The binder covers a largely helical surface of a DUF3572 family protein from Alphaproteobacteria. Near the target's N terminus, this surface mixes hydrophobic side chains with polar and charged ones, while toward the C terminus it runs along a glutamate-rich helix and into a loop. The binder is an antibody Fv, and residues are numbered sequentially along each chain. All structures and binding outcomes here are computed predictions, not measurements.

Target sequence: MDKDRAEIISINCLSFIAADEKYLAGYLNLTGTDIYQLKKNTENPDEMPSILASVLDYLMQNETYLIEFSEVYEVDPTDIQKARRLFPGADLF

Starting design: VH: EVQLVESGGVLVKPGGSLKLSCAASGFTFSSYRMSWVRQTPEKRLEWVATINKKGDRTYYTDDVKGRFTVSRDNARNNLFLQMSHLRSEDTGIYYCSRVNDSNAIDFWGRGTTLTVSS VL: DIQMTQSPTSLSVSVGETVTITCRISENAFLAVAWYQQKEGKSPQLLVYAASYLADGVPSRFSGSGSGTQYSLKINSLQSEDFGNYYCQHTTPKGSTFGGGTKVEIK

The predicted pose of the binder on its target:
Amino acid sequence: MDKDRAEIISINCLSFIAADEKYLAGYLNLTGTDIYQLKKNTENPDEMPSILASVLDYLMQNETYLIEFSEVYEVDPTDIQKARRLFPGADLF
Amino acid sequence: EVQLVESGGVLVKPGGSLKLSCAASGFTFSSYRMSWVRQTPEKRLEWVATINKKGDRTYYTDDVKGRFTVSRDNARNNLFLQMSHLRSEDTGIYYCSRVNDSNAIDFWGRGTTLTVSS
Amino acid sequence: DIQMTQSPTSLSVSVGETVTITCRISENAFLAVAWYQQKEGKSPQLLVYAASYLADGVPSRFSGSGSGTQYSLKINSLQSEDFGNYYCQHTTPKGSTFGGGTKVEIK
Repeated sequence: MDKDRAEIISINCLSFIAADEKYLAGYLNLTGTDIYQLKKNTENPDEMPSILASVLDYLMQNETYLIEFSEVYEVDPTDIQKARRLFPGADLF
Repeated sequence: EVQLVESGGVLVKPGGSLKLSCAASGFTFSSYRMSWVRQTPEKRLEWVATINKKGDRTYYTDDVKGRFTVSRDNARNNLFLQMSHLRSEDTGIYYCSRVNDSNAIDFWGRGTTLTVSS
Repeated sequence: DIQMTQSPTSLSVSVGETVTITCRISENAFLAVAWYQQKEGKSPQLLVYAASYLADGVPSRFSGSGSGTQYSLKINSLQSEDFGNYYCQHTTPKGSTFGGGTKVEIK
């Protein structure tokens, strides 16, 4: 998978969870982050790759949300797995 | 070569109905989400509607809900906008728009002009 | 409701100058921002998507940046063909909002 393609998928995932209060709250709770810290980190280019990795992990752990994202964006769910490999921490799996 | 050619824009009285069409060519039409975007006489851009690749999910700006219906015919490479109960605020240039994976419009048609006036 | 404020509303500049156009969004856009150019009598054309990705065929003097609630389009060493109107857009698959536009004109 092309690196730019993976980043676009990941940005779409971030936008998807941020647009719904339930998804966003679940993400913040799972990652141990609050909304203030997330906002700060998404404004820092050095932190963004880790944020995008965690968003992909969140969706992959939540099959219902993964299916809804895949239907709304019309993306193959396996492309989310492929995209994850291009972000920090991929080699741990 | 990608082409999007709109047609059907005319002068219509308030309360009227009209169907806009867009003929697509030069790309695999069924592989793209499509949108209608209008430009007001004041040059503001306004998103109107989006339809998914299959045509079974549609989204509308609040101002047009209940009045406009977006549809597509993937066999014939056509996008449509059925409009009813037209108001003067609906006046503008209507663009057939191809949506990329980032929800940005990577190709705009030439536009068709709708004027709603007494 | 998402409010988008684009500034400045107009610019008067000379060829060779560097131009920055800013888009402020009432909520975090999470990089879901695009930029368009529209020349007089023409349809808009995509310049930037996902905040910083340059569309195919767009000259490298254009660049997009930003995060959170503020995004910018930069034109380095403006050329005569760059005069026109510029629009930012915040997008989701279920809706989008455009900025009010910035007219870039010759000084």

In the starting model, heavy N52 and K53 meet target E74 in the loop, while heavy R57 and D101 form salt bridges with target E71 and R5, respectively. Light F30, L31, Y49, Y53 and P93 cover hydrophobic parts of the helices. Each step makes one substitution in the reference, the best design so far, which is initially this starting design.

## Step 1: Heavy K53→H

Heavy K53→H, in CDR-H2, leaves predicted binding about the same. Lysine lies against target E74, with hydrogen bonds involving the backbone of each residue. Histidine trades these for a side-chain hydrogen bond, while heavy R33 and S102 gain hydrogen bonds to the target's V72 backbone and N12, respectively. Gains and losses appear to balance, and the reference keeps lysine.

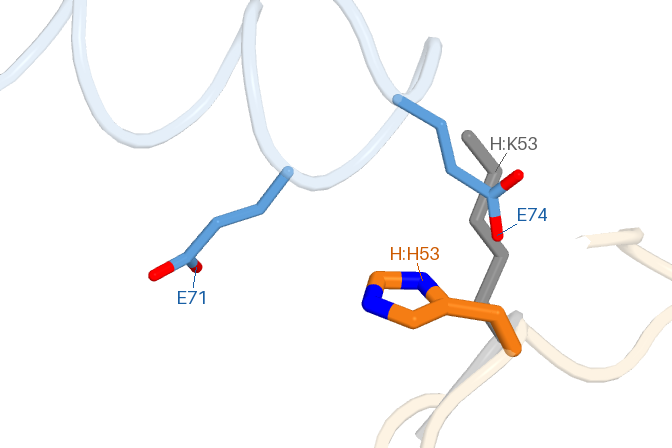
Heavy K53→H near target E71 and E74, with the old binder laid onto the new pose, the old side chain gray, the new one orange and target residues blue. Throughout, dashed lines are the polar contacts of just the one model drawn; a bond that most other predictions lack is treated as absent in the text.

## Step 2: Heavy K53→R

With heavy K53→R, the modelled interface improves. Arginine retains lysine's contacts with target E74 and adds a salt bridge to it, probably because its broad guanidinium group pairs well with a carboxylate. Heavy R33 also comes against E74 and forms a salt bridge, although light N28 loses its hydrogen bond to target T42. This variant becomes the reference.

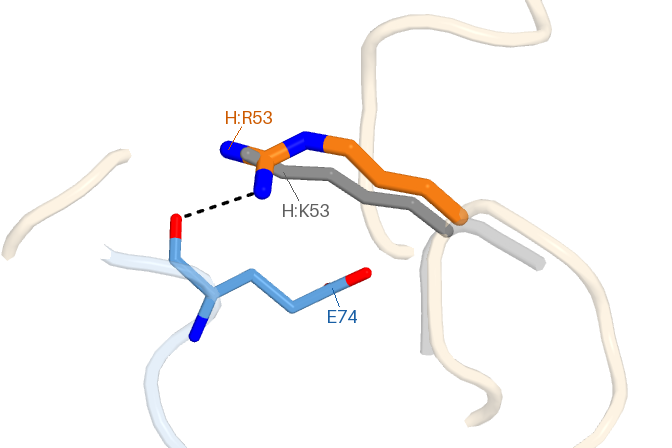
Heavy K53→R beside target E74.

## Step 3: Heavy D101→F

Heavy D101→F, in CDR-H3, is predicted to impair binding. Aspartate forms a salt bridge with target R5 and uses its backbone to hydrogen-bond to target N12. Phenylalanine preserves the backbone bond and rests on target I8, but the salt bridge disappears, as does the contact between heavy N52 and target E74. The hydrophobic contact seems an inadequate replacement for the charge pair, and aspartate stays.

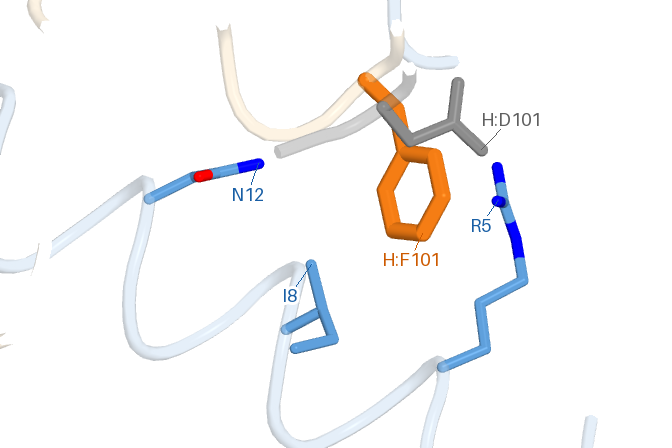
Heavy D101→F among target R5, I8 and N12.

## Step 4: Heavy S102→Y

The heavy S102→Y variant is a far poorer predicted binder and is set aside. This CDR-H3 serine only grazes target I8 and N12. Tyrosine packs against I8, but heavy N52 parts from target E74 and light K94 from target V72. Accommodating so large a ring may shift other loops away from their partners.

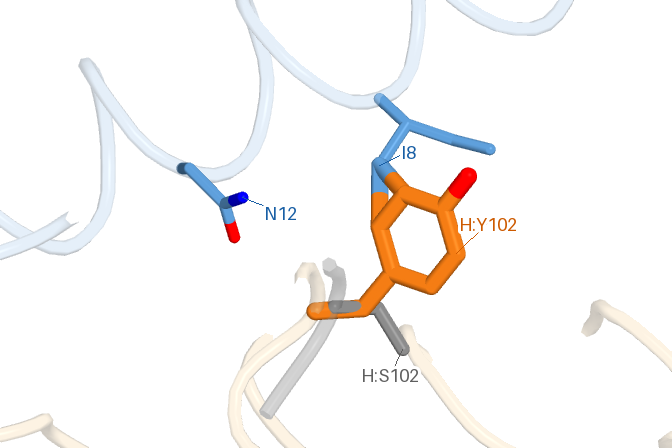
Heavy S102→Y next to target I8 and N12.

## Step 5: Heavy R53→E

Reversing a charge with heavy R53→E is predicted to impair binding severely. Arginine holds target E74 through packing, hydrogen bonds and a salt bridge. The glutamate variant cannot be placed reliably on the target, so its contacts are unknown. Repulsion between neighbouring carboxylates is a reasonable inference, and arginine remains.

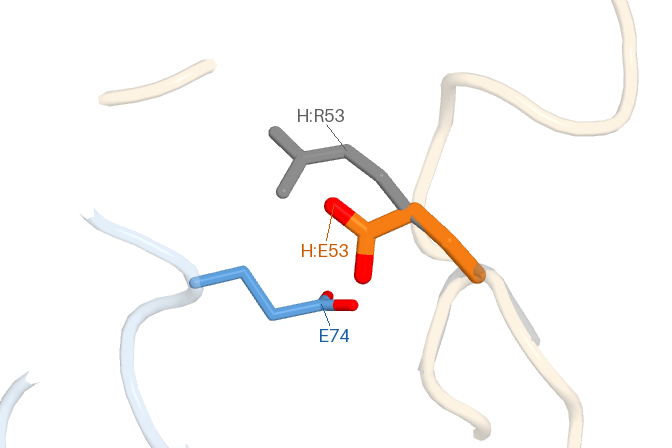
Heavy R53→E near target E74, with the variant laid onto the earlier design's pose.

## Step 6: Light P93→K

The modelled interface deteriorates sharply with light P93→K, in CDR-L3. Proline sits against target V72 and Y73. Lysine instead reaches target F16 and D20 and forms salt bridges with D20 and E68. Its neighbours, light T92 and K94, now contact target A19, and K94 gives up target E68 and V72. The new salt bridges apparently cannot compensate for displacing the loop, and proline is retained.

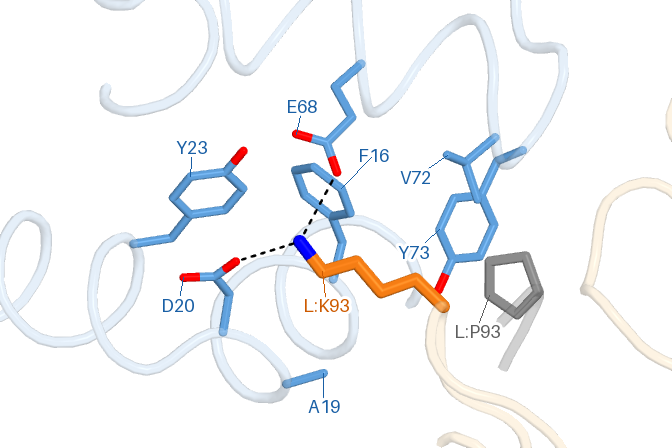
Light P93→K with target F16, A19, D20, Y23, E68, V72 and Y73, the old binder laid onto the new pose.

## Step 7: Heavy D101→A

Heavy D101→A gives a much poorer predicted binder and is not kept. Alanine maintains the backbone hydrogen bond to target N12 but cannot pair with target R5, and heavy R33 and N52 both release target E74. New contacts from heavy N103 and light N28 do not offset this. Alanine and phenylalanine together suggest that the salt bridge matters, with phenylalanine's packing perhaps softening its loss.

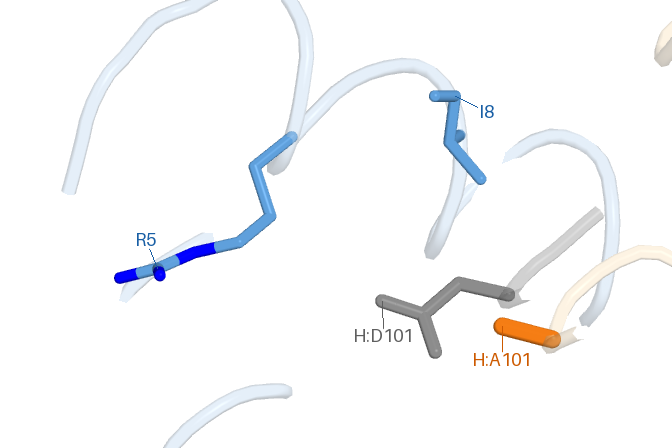
Heavy D101→A beside target R5 and I8.

## Step 8: Heavy R57→F

In CDR-H2, heavy R57→F is predicted to impair binding. Arginine lies along target E71 and forms a salt bridge with it, whereas phenylalanine hardly reaches that residue. An uncharged ring offers a carboxylate little, which probably explains the result. The reference is unchanged.

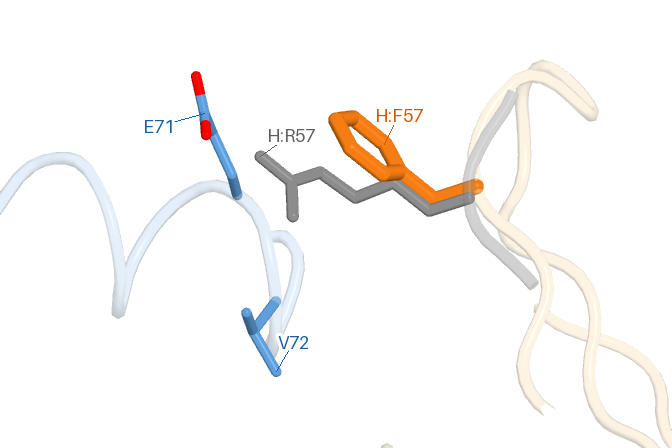
Heavy R57→F near target E71 and V72.

## Step 9: Light L31→I

After light L31→I, in CDR-L1, the modelled interface deteriorates. Leucine touches both I11 and M48 of the target, but isoleucine keeps only I11, and heavy N52 loses target E74. The side chains are isomers, so shape is the likely cause: isoleucine branches closer to the backbone and may fill this space less well. Leucine stays.

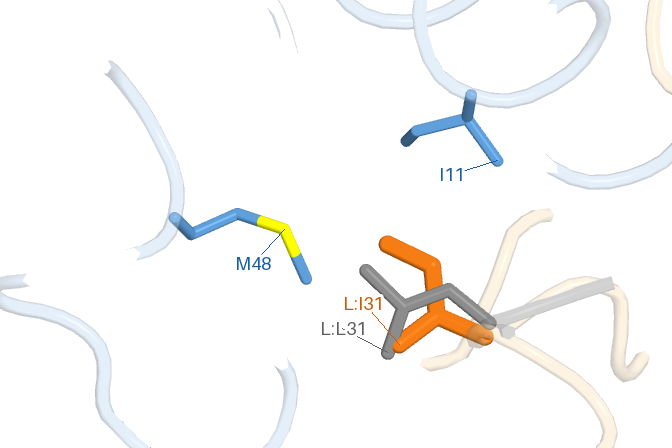
Light L31→I with target I11 and M48.

## Step 10: Light Y53→T

Light Y53→T, in CDR-L2, produces a far poorer predicted binder. Tyrosine lies across target D4 and I8 and hydrogen-bonds to target E7. Threonine makes no lasting contact with the target, and heavy N52 again leaves target E74. Although threonine also carries a hydroxyl, it appears too short to bridge the gap. The reference keeps tyrosine.

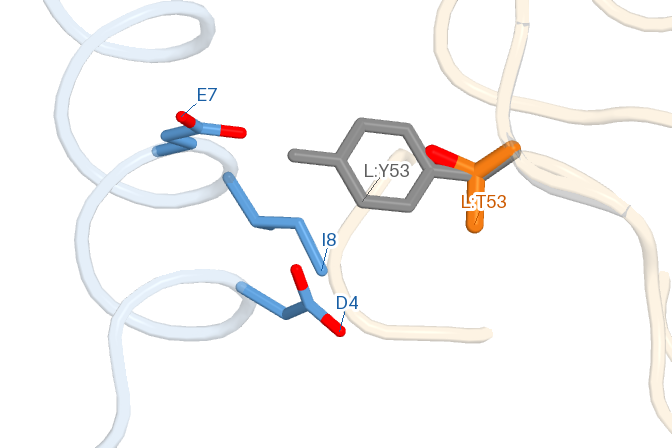
Light Y53→T alongside target D4, E7 and I8.

## Step 11: Heavy K54→R

Predicted binding is essentially unchanged by heavy K54→R. At this CDR-H2 position, lysine and arginine alike only brush target E74. The exchange that helps at heavy position 53 presumably does little here because no partner is well placed for it. It is not carried forward.

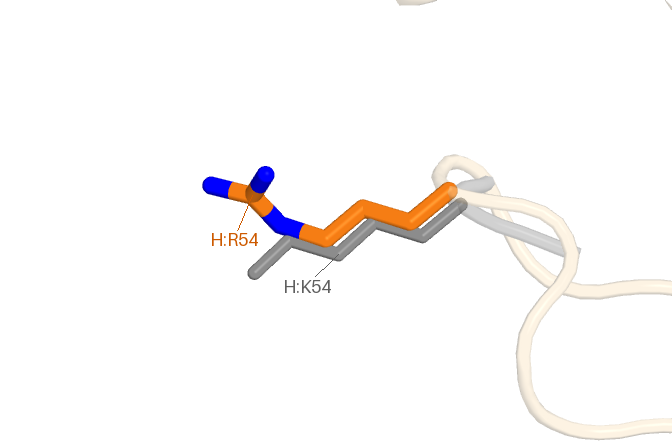
Heavy K54→R, with no target residue close enough to be drawn.

## Step 12: Heavy R53→F

The heavy R53→F variant is a poorer predicted binder, so arginine stays. Phenylalanine still rests against target E74 and bonds to it through its own backbone, but loses the salt bridge and the hydrogen bond to the target's backbone. Heavy R33 also leaves E74 and light K94 leaves target V72, while heavy N103 gains a hydrogen bond to target Y73. Taken together, the variants here suggest that a salt bridge to E74 is worth more than packing alone, and that a like charge is especially costly.

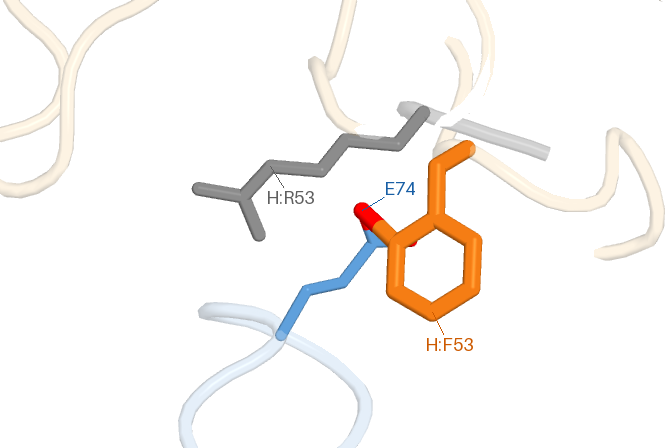
Heavy R53→F beside target E74.

## Step 13: Light P93→V

Light P93→V makes little difference to predicted binding. Valine covers target V72 and Y73 as proline does, suggesting that a compact, nonpolar side chain suits this site in a way lysine does not. Heavy R33 loses its packing and salt bridge with target E74, without an evident net cost. Proline remains in the reference.

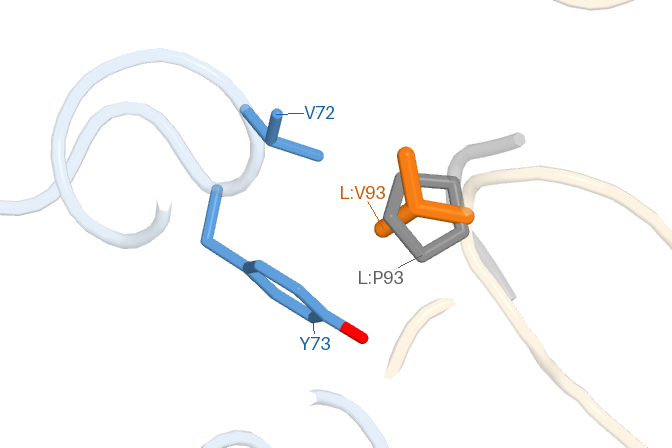
Light P93→V against target V72 and Y73.

## Step 14: Heavy N103→G

With heavy N103→G, the modelled interface deteriorates greatly. This CDR-H3 asparagine has only marginal contact with target N12 and Y73, and glycine has none that persists, so local contacts explain little. Elsewhere, heavy R33 disengages from target E74 and light K94 loses its salt bridge with target E68. Glycine may loosen a loop that supports its neighbours. Asparagine is kept.

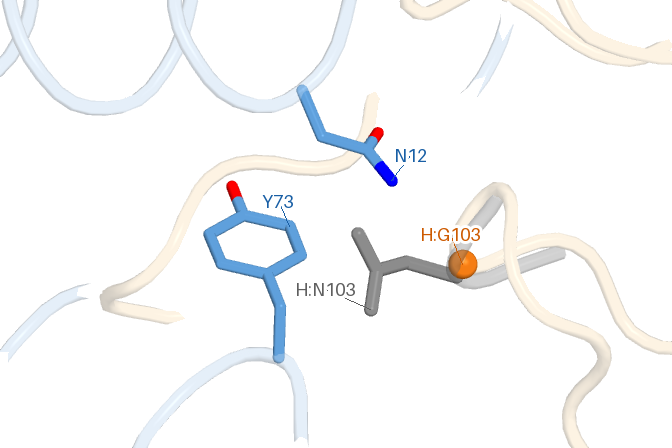
Heavy N103→G near target N12 and Y73.

## Step 15: Light F30→L

The light F30→L variant is a comparable predicted binder. Phenylalanine, in CDR-L1, spreads over target L14, A18, L38 and T42, and leucine retains L14 and T42. Light N28 regains its hydrogen bond to T42, while light K94 loses its salt bridge with target E68. A smaller hydrophobic side chain seems adequate, but the reference keeps phenylalanine.

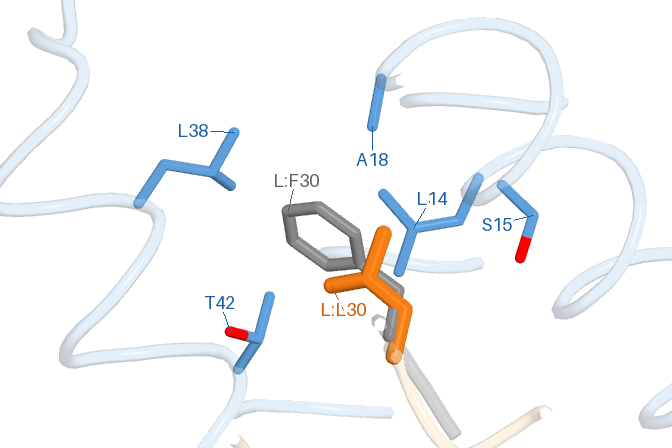
Light F30→L among target L14, S15, A18, L38 and T42.

## Step 16: Heavy Y59→W

Heavy Y59→W, in CDR-H2, is predicted to impair binding and is set aside. Tyrosine only skims target V72, whereas tryptophan packs against it. Heavy R57 gains a salt bridge with target E68, and heavy N103 a hydrogen bond to target Y73. However, light K94 loses both E68 and V72, and heavy N52 loses target E74. The larger ring may take its place at the light chain's expense.

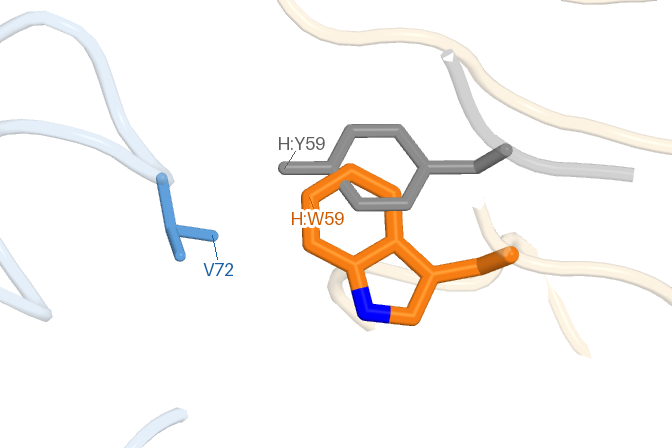
Heavy Y59→W beside target V72.

## Step 17: Heavy Y59→K

A poorer predicted binder results from heavy Y59→K. Lysine has no stable target contact in place of tyrosine's faint one with target V72. Light P93 shifts from V72 toward target F16 and A19, and heavy R33 releases target E74. Since tryptophan and lysine both disturb CDR-L3, tyrosine may help position that loop. It is retained.

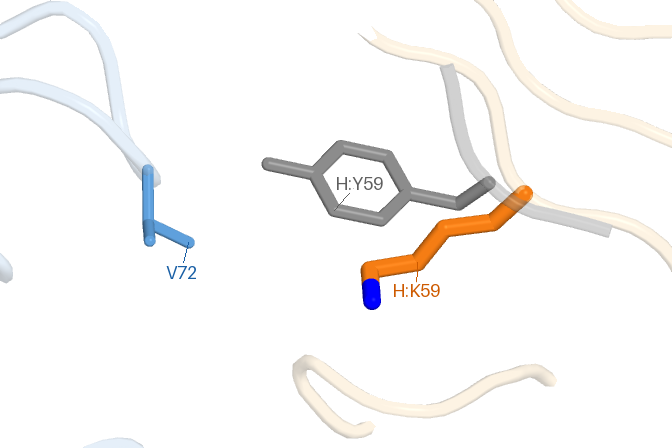
Heavy Y59→K near target V72.

## Step 18: Light A32→Q

Light A32→Q, in CDR-L1, is predicted to improve binding. Alanine scarcely reaches target S15, whereas glutamine lies against it and hydrogen-bonds to target N12. The longer side chain appears to fill unused space with an amide suited to these polar residues, outweighing the lost contact between heavy N52 and target E74. This variant becomes the reference.

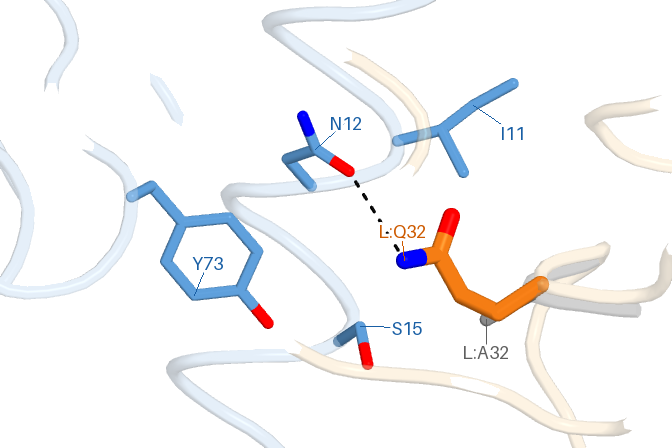
Light A32→Q among target I11, N12, S15 and Y73.

## What the target wants from a binder

The best design overall carries heavy K53→R and light A32→Q. It is a far better predicted binder than the starting design, and its interface is modelled with confidence.

Final design: VH: EVQLVESGGVLVKPGGSLKLSCAASGFTFSSYRMSWVRQTPEKRLEWVATINRKGDRTYYTDDVKGRFTVSRDNARNNLFLQMSHLRSEDTGIYYCSRVNDSNAIDFWGRGTTLTVSS VL: DIQMTQSPTSLSVSVGETVTITCRISENAFLQVAWYQQKEGKSPQLLVYAASYLADGVPSRFSGSGSGTQYSLKINSLQSEDFGNYYCQHTTPKGSTFGGGTKVEIK

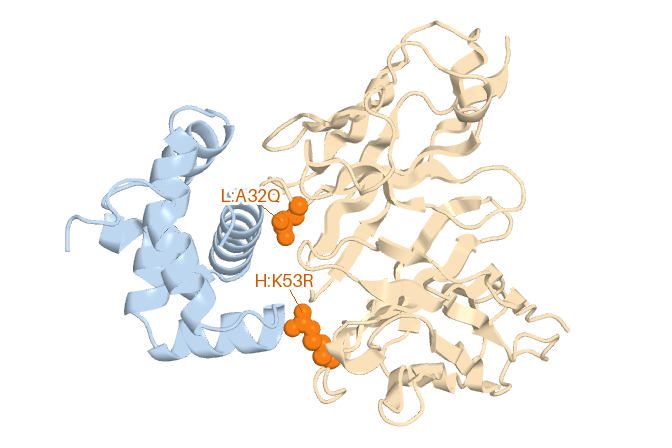
The whole final complex, with the target pale blue, the binder pale orange and the side chains from heavy K53→R and light A32→Q as orange spheres.

On the heavy chain, the predictions favor complementary charges: R33 and R53 at target E74, R57 at target E71, and D101 at target R5. In the final model, heavy R33 supplies the salt bridge to E74, while R53 holds that residue through packing and hydrogen bonds.

On the light chain, they favor tyrosine at position 53 across target D4, E7 and I8, leucine at 31 against target I11, and glutamine at 32 reaching target N12 and S15. Light position 30 accepts phenylalanine or leucine over target L14 and T42. Light position 93 accepts proline or valine over target V72 and Y73, with light K94 next to it pairing with target E68.

The predictions disfavor removing or reversing the paired charges at heavy 53, 57 and 101, shortening light Y53, putting lysine at light 93 or placing a large ring at heavy 102. They also favor keeping heavy Y59 and N103, which touch the target only lightly but may hold the contacting loops in place.